# A minibinder for a histidine triad nucleotide-binding protein

The target is a histidine triad nucleotide-binding protein from Chloroflexota, and the sequence used may be a single domain of it. The binder is a 94-residue helical minibinder.

Target sequence: MFDPNCIFCKIAQGDIPAEKIYDDGTVFAIRDINPKAPTHVLVIPYEHVEALSDADPALVAAAARCFEVAPGIARDLGVAETGYRLIANQGLDSGQEVPHFHLHILAGRRLGSMG

Starting binder sequence: DEEEREELLRELEAMLEELLDIRNDEDKARKLSEDDFDKMFRRLDKMNARVKRLAKEADDDDEELKKLMRLLMQAYDVLFILQRRYRQRLRRQQ

The site on the target is a mostly greasy patch with charged edges. Ile7, Lys10 and Ile11 come from helices, and Ile30 from a strand. Loops supply the rest: Pro4 to Cys6, Gly14 to Glu19, Ile33 and Asn34, and Glu97 to Pro99.

The binder meets this patch with helices 3 and 4. On helix 3, Asn48 and Lys52 hydrogen-bond to the backbone of the target's Asp15. On helix 4, Met69, Leu72, Met73, Tyr76 and Phe80 cover the greasy surface, while Ile81, Arg84 and Arg85 lie near the target's Glu97 to Pro99 loop.

Every structure here, and every gain, loss or tie, is a computed estimate rather than a measurement. Whether any of these designs really binds is unknown. Each step edits the baseline, meaning the best design so far.

## Step 1: R23F and M73L

Arg23, on binder helix 1, has no lasting contact with the target. Met73, on helix 4, sits against the target's Ile11, Ala18 and Ile33.

By the model, the pair is about as likely to bind as the baseline, which stays unchanged. Phe23 still finds nothing to touch. Leu73 keeps all three of methionine's contacts and adds Ile16, probably because the two side chains are similar in size and equally non-polar.

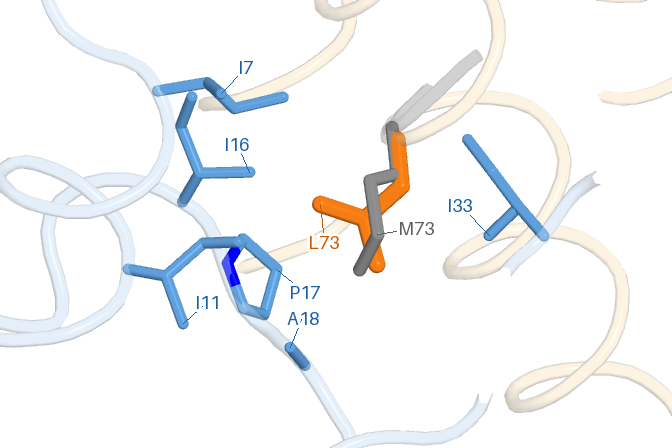
Close-up of M73L, with the old side chain in gray, the new one in orange, and the target's Ile7, Ile11, Ile16, Pro17, Ala18 and Ile33 in blue. These views use one predicted model apiece and draw its polar contacts as dashes; some don't hold up in repeat predictions, and the text doesn't count them.

## Step 2: Y76L

Tyr76 lies in the middle of helix 4, with its ring against the target's Ile16. This edit swaps the ring for a smaller, branched aliphatic chain.

The variant is predicted to bind much more weakly than the baseline, so Tyr76 stays. Leu76 still touches Ile16, but the binder's Lys52 loses its hydrogen bond to the backbone of the target's Asp15. A likely reason is that leucine cannot replace the broad aromatic surface of tyrosine.

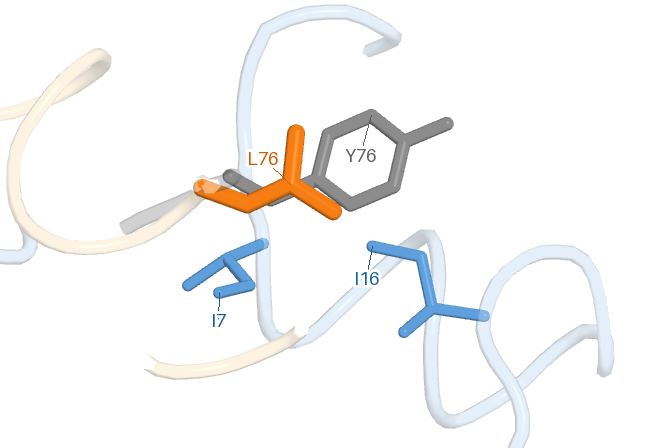
Close-up of Y76L beside the target's Ile7 and Ile16.

## Step 3: M69L and Y76K

Met69, near the start of helix 4, rests on the target's Pro17 and Ala18. Tyr76 again covers Ile16, and here it becomes a lysine.

This pair ranks far worse than the baseline and is set aside. The model cannot place the variant with any confidence, so there are no new contacts to interpret. A charged lysine in place of an aromatic ring over Ile16 may be the larger problem, but the step does not separate the two edits.

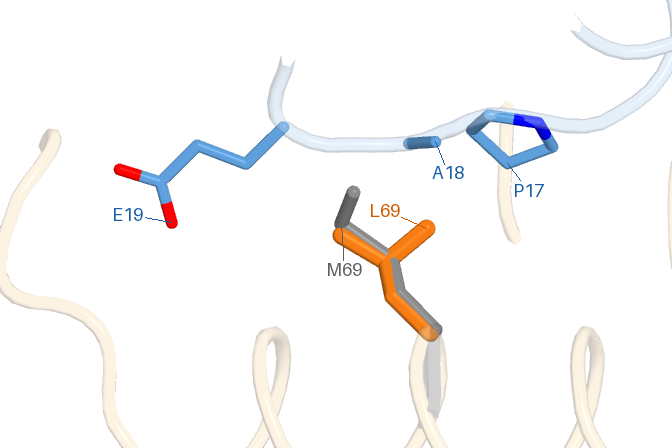
Close-up of M69L near the target's Pro17, Ala18 and Glu19, with the variant laid onto the earlier design's pose.

## Step 4: N48Q and D77R

Asn48, on helix 3, hydrogen-bonds to the backbone of the target's Asp15. Asp77, on helix 4, lies against the target's Ile33. The first edit lengthens a polar side chain, and the second turns a negative charge into a positive one.

The double variant comes out far behind the baseline in the prediction, and neither edit is kept. Its placement is too uncertain to say what Gln48 or Arg77 would touch. Glutamine carries the same amide as asparagine on a longer chain, which may not suit the same spot, though Arg77 could equally be responsible.

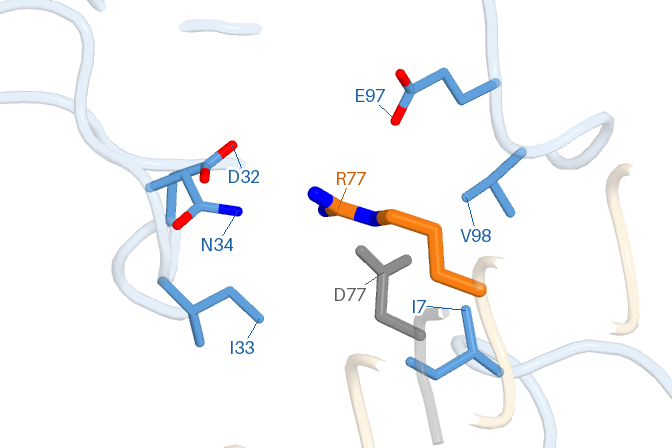
Close-up of D77R near the target's Ile7, Asp32, Ile33, Asn34, Glu97 and Val98.

## Step 5: N48H and Q74E

Asn48 is edited again, this time to a histidine, and with it goes the hydrogen-bonding amide that reaches the backbone of Asp15. Gln74, on helix 4, touches the target's Ile33 and becomes a negatively charged glutamate.

The pair is computed to be strongly unfavorable against the baseline, which is retained. Once more the model settles on no reliable placement. Histidine is bulkier than asparagine, which may disturb the contact with Asp15, but the share owed to Glu74 is unknown.

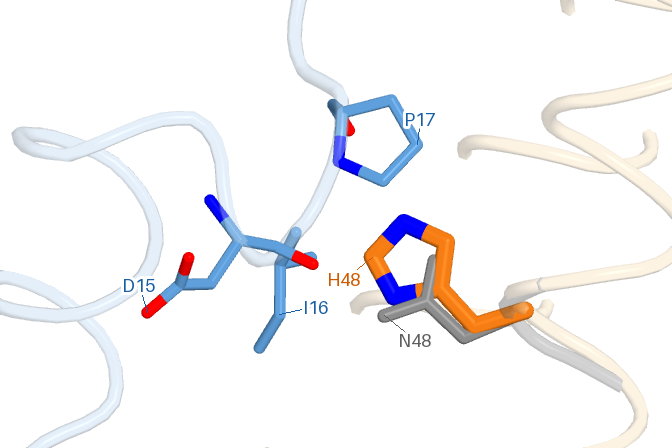
Close-up of N48H near the target's Asp15, Ile16 and Pro17, with the variant laid onto the earlier design's pose.

## Step 6: F80Q

Phe80 sits further along helix 4, with its ring against the target's Asn5, Ile7 and Lys10. The edit puts a polar amide there.

On its own, this change makes the design much less likely to bind than the baseline, by the model, and Phe80 is kept. The variant has no dependable pose, so its contacts cannot be read. The likely cost is the loss of a large non-polar ring from a partly greasy surface.

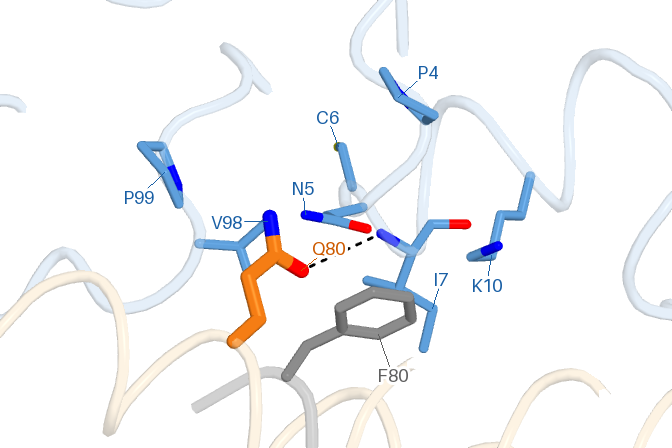
Close-up of F80Q near the target's Pro4, Asn5, Cys6, Ile7, Lys10, Val98 and Pro99.

## Step 7: I81K

Ile81, next along helix 4, lies against the target's Glu97. It is a greasy side chain facing an acidic one, and the edit makes it a lysine.

The variant ranks better than the baseline and replaces it, so Lys81 is carried forward. Lys81 keeps the contact with Glu97 and adds a salt bridge to it. Opposite charges in place of a non-polar mismatch are the probable reason.

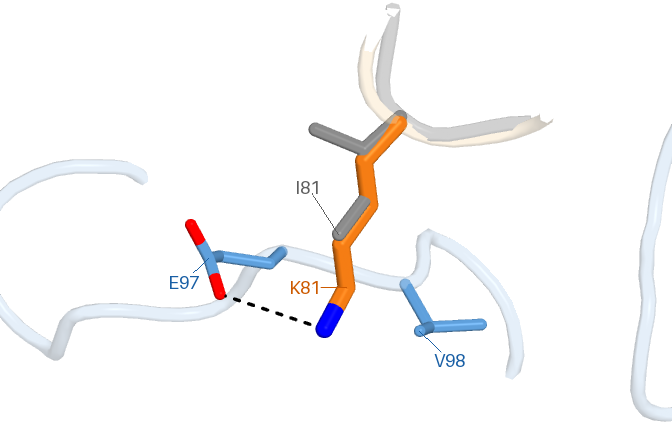
Close-up of I81K beside the target's Glu97 and Val98.

## Step 8: D77M

Asp77, on helix 4, touches the target's Ile33. Here it is edited alone, to a long non-polar methionine.

The edit is predicted to bind more weakly than the baseline, and Asp77 remains. Met77 leaves Ile33 and reaches the target's Ile7 and Val98, while the binder's Arg84 gains a hydrogen bond to the backbone of Glu97. These contacts look favorable, so they do not explain the result.

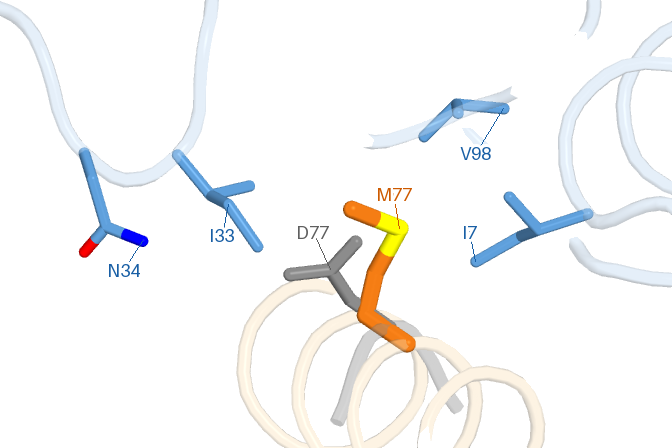
Close-up of D77M near the target's Ile7, Ile33, Asn34 and Val98.

## Step 9: Y76I

Tyr76, still the residue over the target's Ile16, is now replaced by isoleucine.

Against the baseline this single edit falls far behind in the prediction, and it is dropped. Ile76 touches Ile7 as well as Ile16, yet Lys52 again loses its hydrogen bond to the backbone of Asp15. As with leucine, the missing aromatic ring is the likely cause, since greasy contact alone does not make up for it.

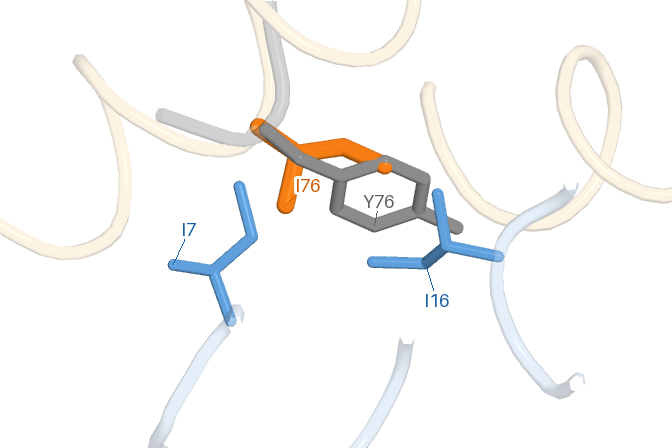
Close-up of Y76I beside the target's Ile7 and Ile16.

## Step 10: F37I and Q74H

Phe37, on helix 3, has no lasting contact with the target. Gln74, on helix 4, touches the target's Ile33 and becomes a histidine.

Together the edits come out ahead of the baseline in the prediction, and both are carried forward. Ile37 still touches nothing on the target, and His74 keeps the contact with Ile33. Elsewhere, the binder's Lys66 now reaches the target's Glu19. The contacts do not show which edit helps, or whether both do.

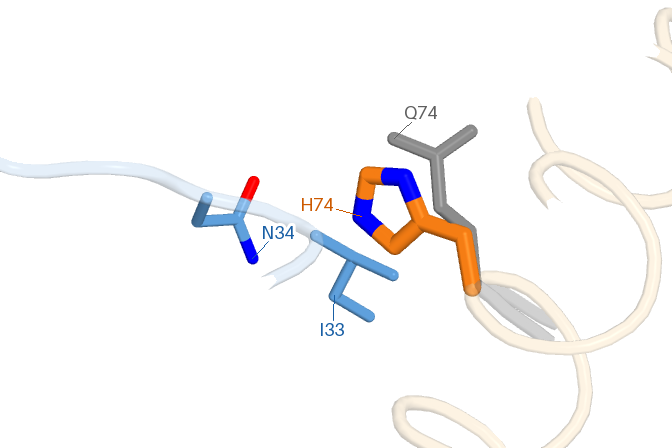
Close-up of Q74H beside the target's Ile33 and Asn34.

## Step 11: F80M

Phe80 is edited again, from its place against the target's Asn5, Ile7 and Lys10. Methionine is also non-polar, but flexible and without a ring.

The variant ranks worse than the baseline, so Phe80 stays. Met80 keeps Ile7 and Lys10 but loses Asn5. The aromatic ring probably covers this surface more fully than a thin, flexible chain can.

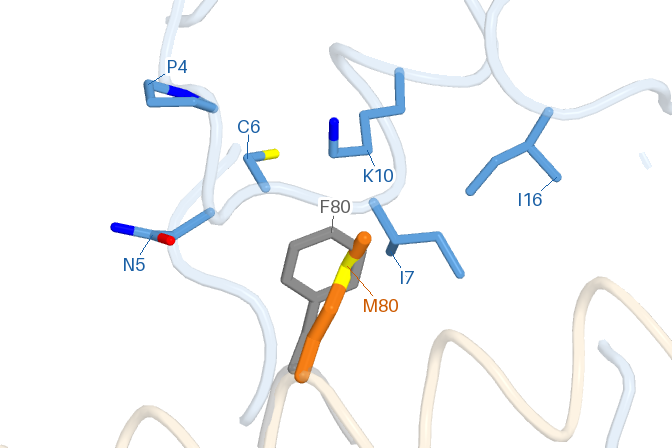
Close-up of F80M near the target's Pro4, Asn5, Cys6, Ile7, Lys10 and Ile16.

## Step 12: Q88R

Gln88 lies toward the end of helix 4 and makes no lasting contact with the target. The edit gives it a positive charge.

The prediction hardly separates this variant from the baseline, which is left as it is. Arg88 finds no steady partner on the target either, which fits the flat result.

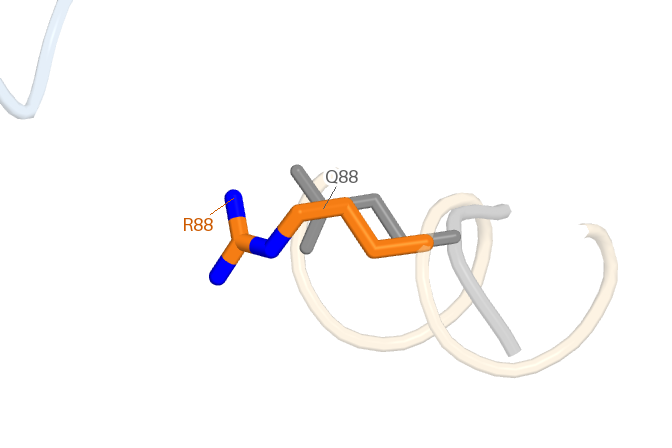
Close-up of Q88R, where no target residue is close enough to be drawn.

## Step 13: L72I

Leu72, on helix 4, rests on the target's Pro17. Isoleucine has the same number of atoms, branched differently.

By the model, the variant is about as likely to bind as the baseline, and Leu72 is kept. Ile72 still covers Pro17, as expected of a side chain equally greasy and equally large. Lys52 loses its hydrogen bond to the backbone of Asp15 here too, so that loss alone need not be costly in the prediction.

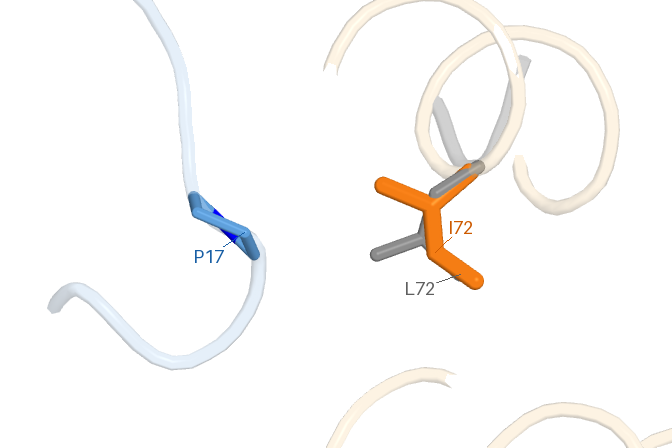
Close-up of L72I beside the target's Pro17.

## Step 14: M69I and R87E

Met69 touches the target's Pro17 and Ala18. Arg87, near the end of helix 4, only grazes the target's Asn5, and its edit reverses the charge.

The pair is computed to be unfavorable relative to the baseline, and neither edit is adopted. Ile69 holds Pro17 but loses Ala18, and Glu87 grazes Asn5 as before. Lys52 gains a hydrogen bond to the backbone of Gly14 but gives up its contact with Pro17. The contacts do not settle which edit does the harm.

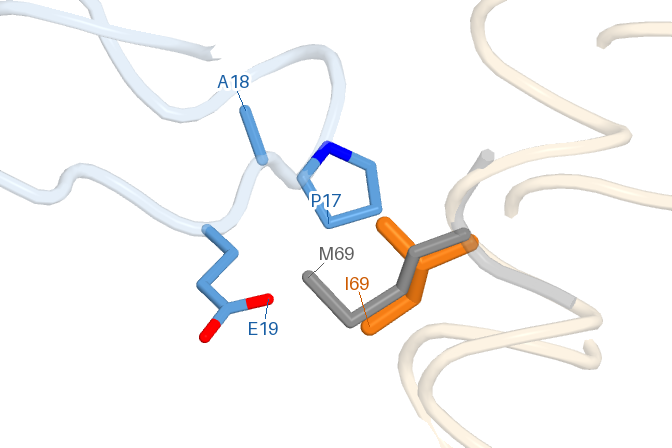
Close-up of M69I near the target's Pro17, Ala18 and Glu19.

## Step 15: M69I and M73L

M69I returns with a different partner. Met69 still touches Pro17 and Ala18, and Met73 in the current baseline reaches the target's Ile11, Ala18, Ile30 and Ile33.

This combination ranks level with the baseline, which stands. Ile69 again keeps only Pro17, and Leu73 keeps Ile11 and Ala18 but not Ile30 or Ile33. Lys52 gains a hydrogen bond to the backbone of Gly14. All the swapped side chains are non-polar, which may be why the site tolerates the exchange.

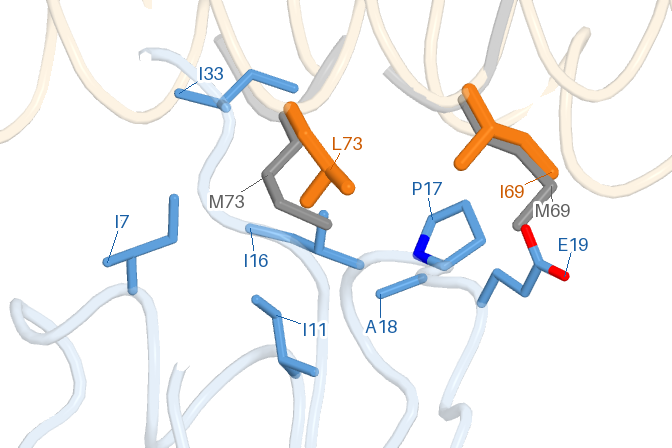
Close-up of M73L and M69I near the target's Ile7, Ile11, Ile16, Pro17, Ala18, Glu19 and Ile33.

## Step 16: V51K and K66E

Val51, on helix 3, makes only slight contact with the target's Pro17. Lys66, on helix 4, touches the target's Glu19 and forms a salt bridge with it.

The double variant is predicted to bind much more weakly than the baseline, so both edits are discarded. Lys51 makes the same slight contact, Glu66 has no steady partner, and Lys52 no longer touches Asp15 or Pro17 with its side chain packing. Glu66 would face Glu19 with a like charge, a probable cost, though V51K may add to it.

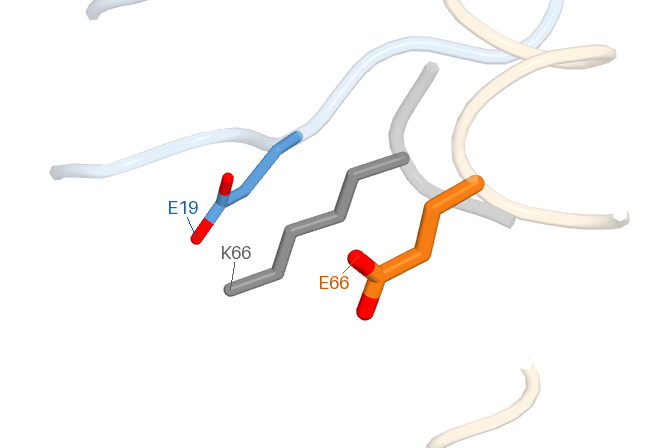
Close-up of K66E beside the target's Glu19.

## Step 17: K66Q and M73K

Lys66 is edited again, now to a neutral glutamine that cannot keep the salt bridge with Glu19. Met73, set among the target's Ile11, Ala18, Ile30 and Ile33, becomes a lysine.

The result is far behind the baseline in the prediction, and the baseline holds. Gln66 merely brushes Glu19. Lys73 keeps Ile11 and Ile33, loses Ala18 and Ile30, and hydrogen-bonds to the backbone of the target's Arg31. A charge among isoleucines is a likely penalty, but the lost salt bridge may matter as much.

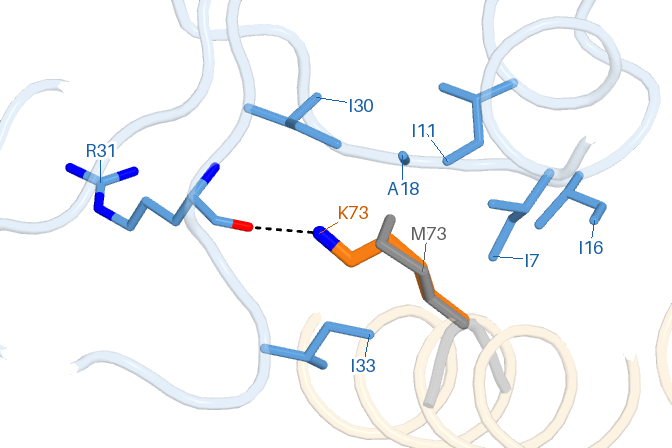
Close-up of M73K near the target's Ile7, Ile11, Ile16, Ala18, Ile30, Arg31 and Ile33.

## Step 18: L72H and R87H

Leu72 rests on the target's Pro17, and Arg87 grazes Asn5. Both become histidines.

The pair is less likely to bind than the baseline, by the model, and is not kept. His72 has only faint contact with Ile16 and Pro17, and His87 has no steady contact. Val51 moves onto Pro17, while Lys52 loses both its hydrogen bond and its packing at Asp15. Histidine is more polar than leucine and probably suits Pro17 less well, though R87H may contribute.

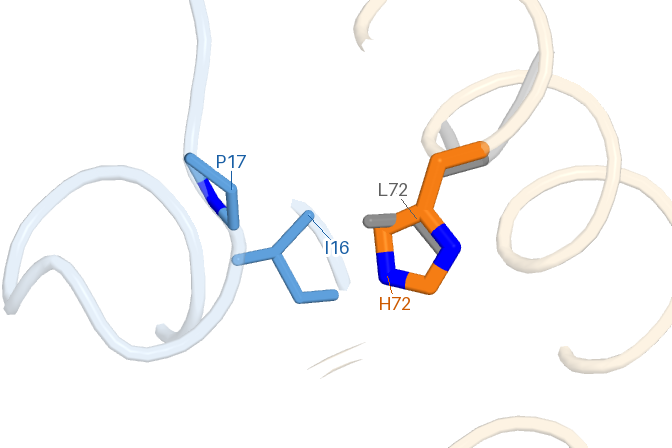
Close-up of L72H beside the target's Ile16 and Pro17.

## The final design

The best design overall is the baseline from step 10, which carries I81K, F37I and Q74H.

Final binder sequence: DEEEREELLRELEAMLEELLDIRNDEDKARKLSEDDIDKMFRRLDKMNARVKRLAKEADDDDEELKKLMRLLMHAYDVLFKLQRRYRQRLRRQQ

It ranks far better than the starting design, and the model is confident of its predicted interface. Alongside the contacts already described, the binder's Gln83 hydrogen-bonds to the target's Asn5, and Arg84 hydrogen-bonds to the backbone of Glu97 while touching Pro99.

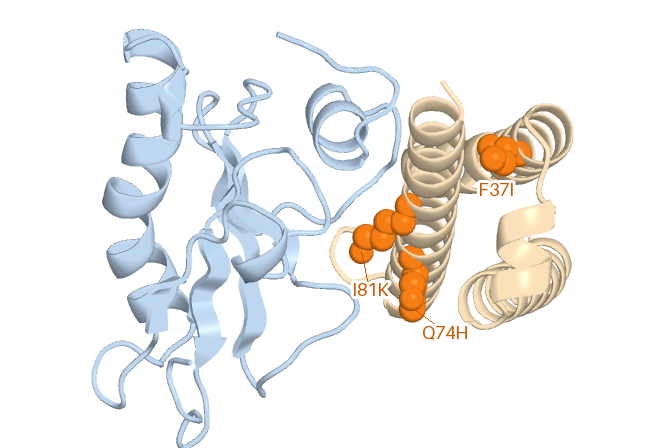
The whole final complex, with the target in pale blue, the binder in pale orange, and the side chains that differ from the start as orange spheres.

## What this target wants from a binder

The predictions favor a helix that lays aromatic and greasy side chains across the target's isoleucines and Pro17, with positive charges at the acidic edges.

The clearest demands are for rings. Position 76, over Ile16, favors tyrosine: leucine and isoleucine each fare far worse alone, and lysine does so in a pair. Position 80, over Asn5, Ile7 and Lys10, favors phenylalanine, with methionine worse and glutamine far worse.

Positions 72 and 73 need non-polar side chains but are less particular about shape. Isoleucine matches leucine at 72, and leucine appears to match methionine at 73. Histidine at 72 and lysine at 73 appear only in losing pairs, so the case against them is suggestive. Position 69 is less clear, since isoleucine ranks level in one pair and worse in another.

At the edges, lysine at 81 facing Glu97 has the best support, because that edit is tested alone. Lysine at 66 facing Glu19 looks valuable too, although its replacements are tried only alongside other edits. Asn48, which reaches the backbone of Asp15, is best left alone on present evidence, with the same reservation. Asp77 is also better kept than turned into methionine, for reasons the contacts do not reveal.

What to avoid, then, is trading away the rings at 76 and 80, and probably placing polar or charged groups against the greasy center or a negative charge opposite Glu19. Edits that never reach the target, such as Q88R, are predicted to change little.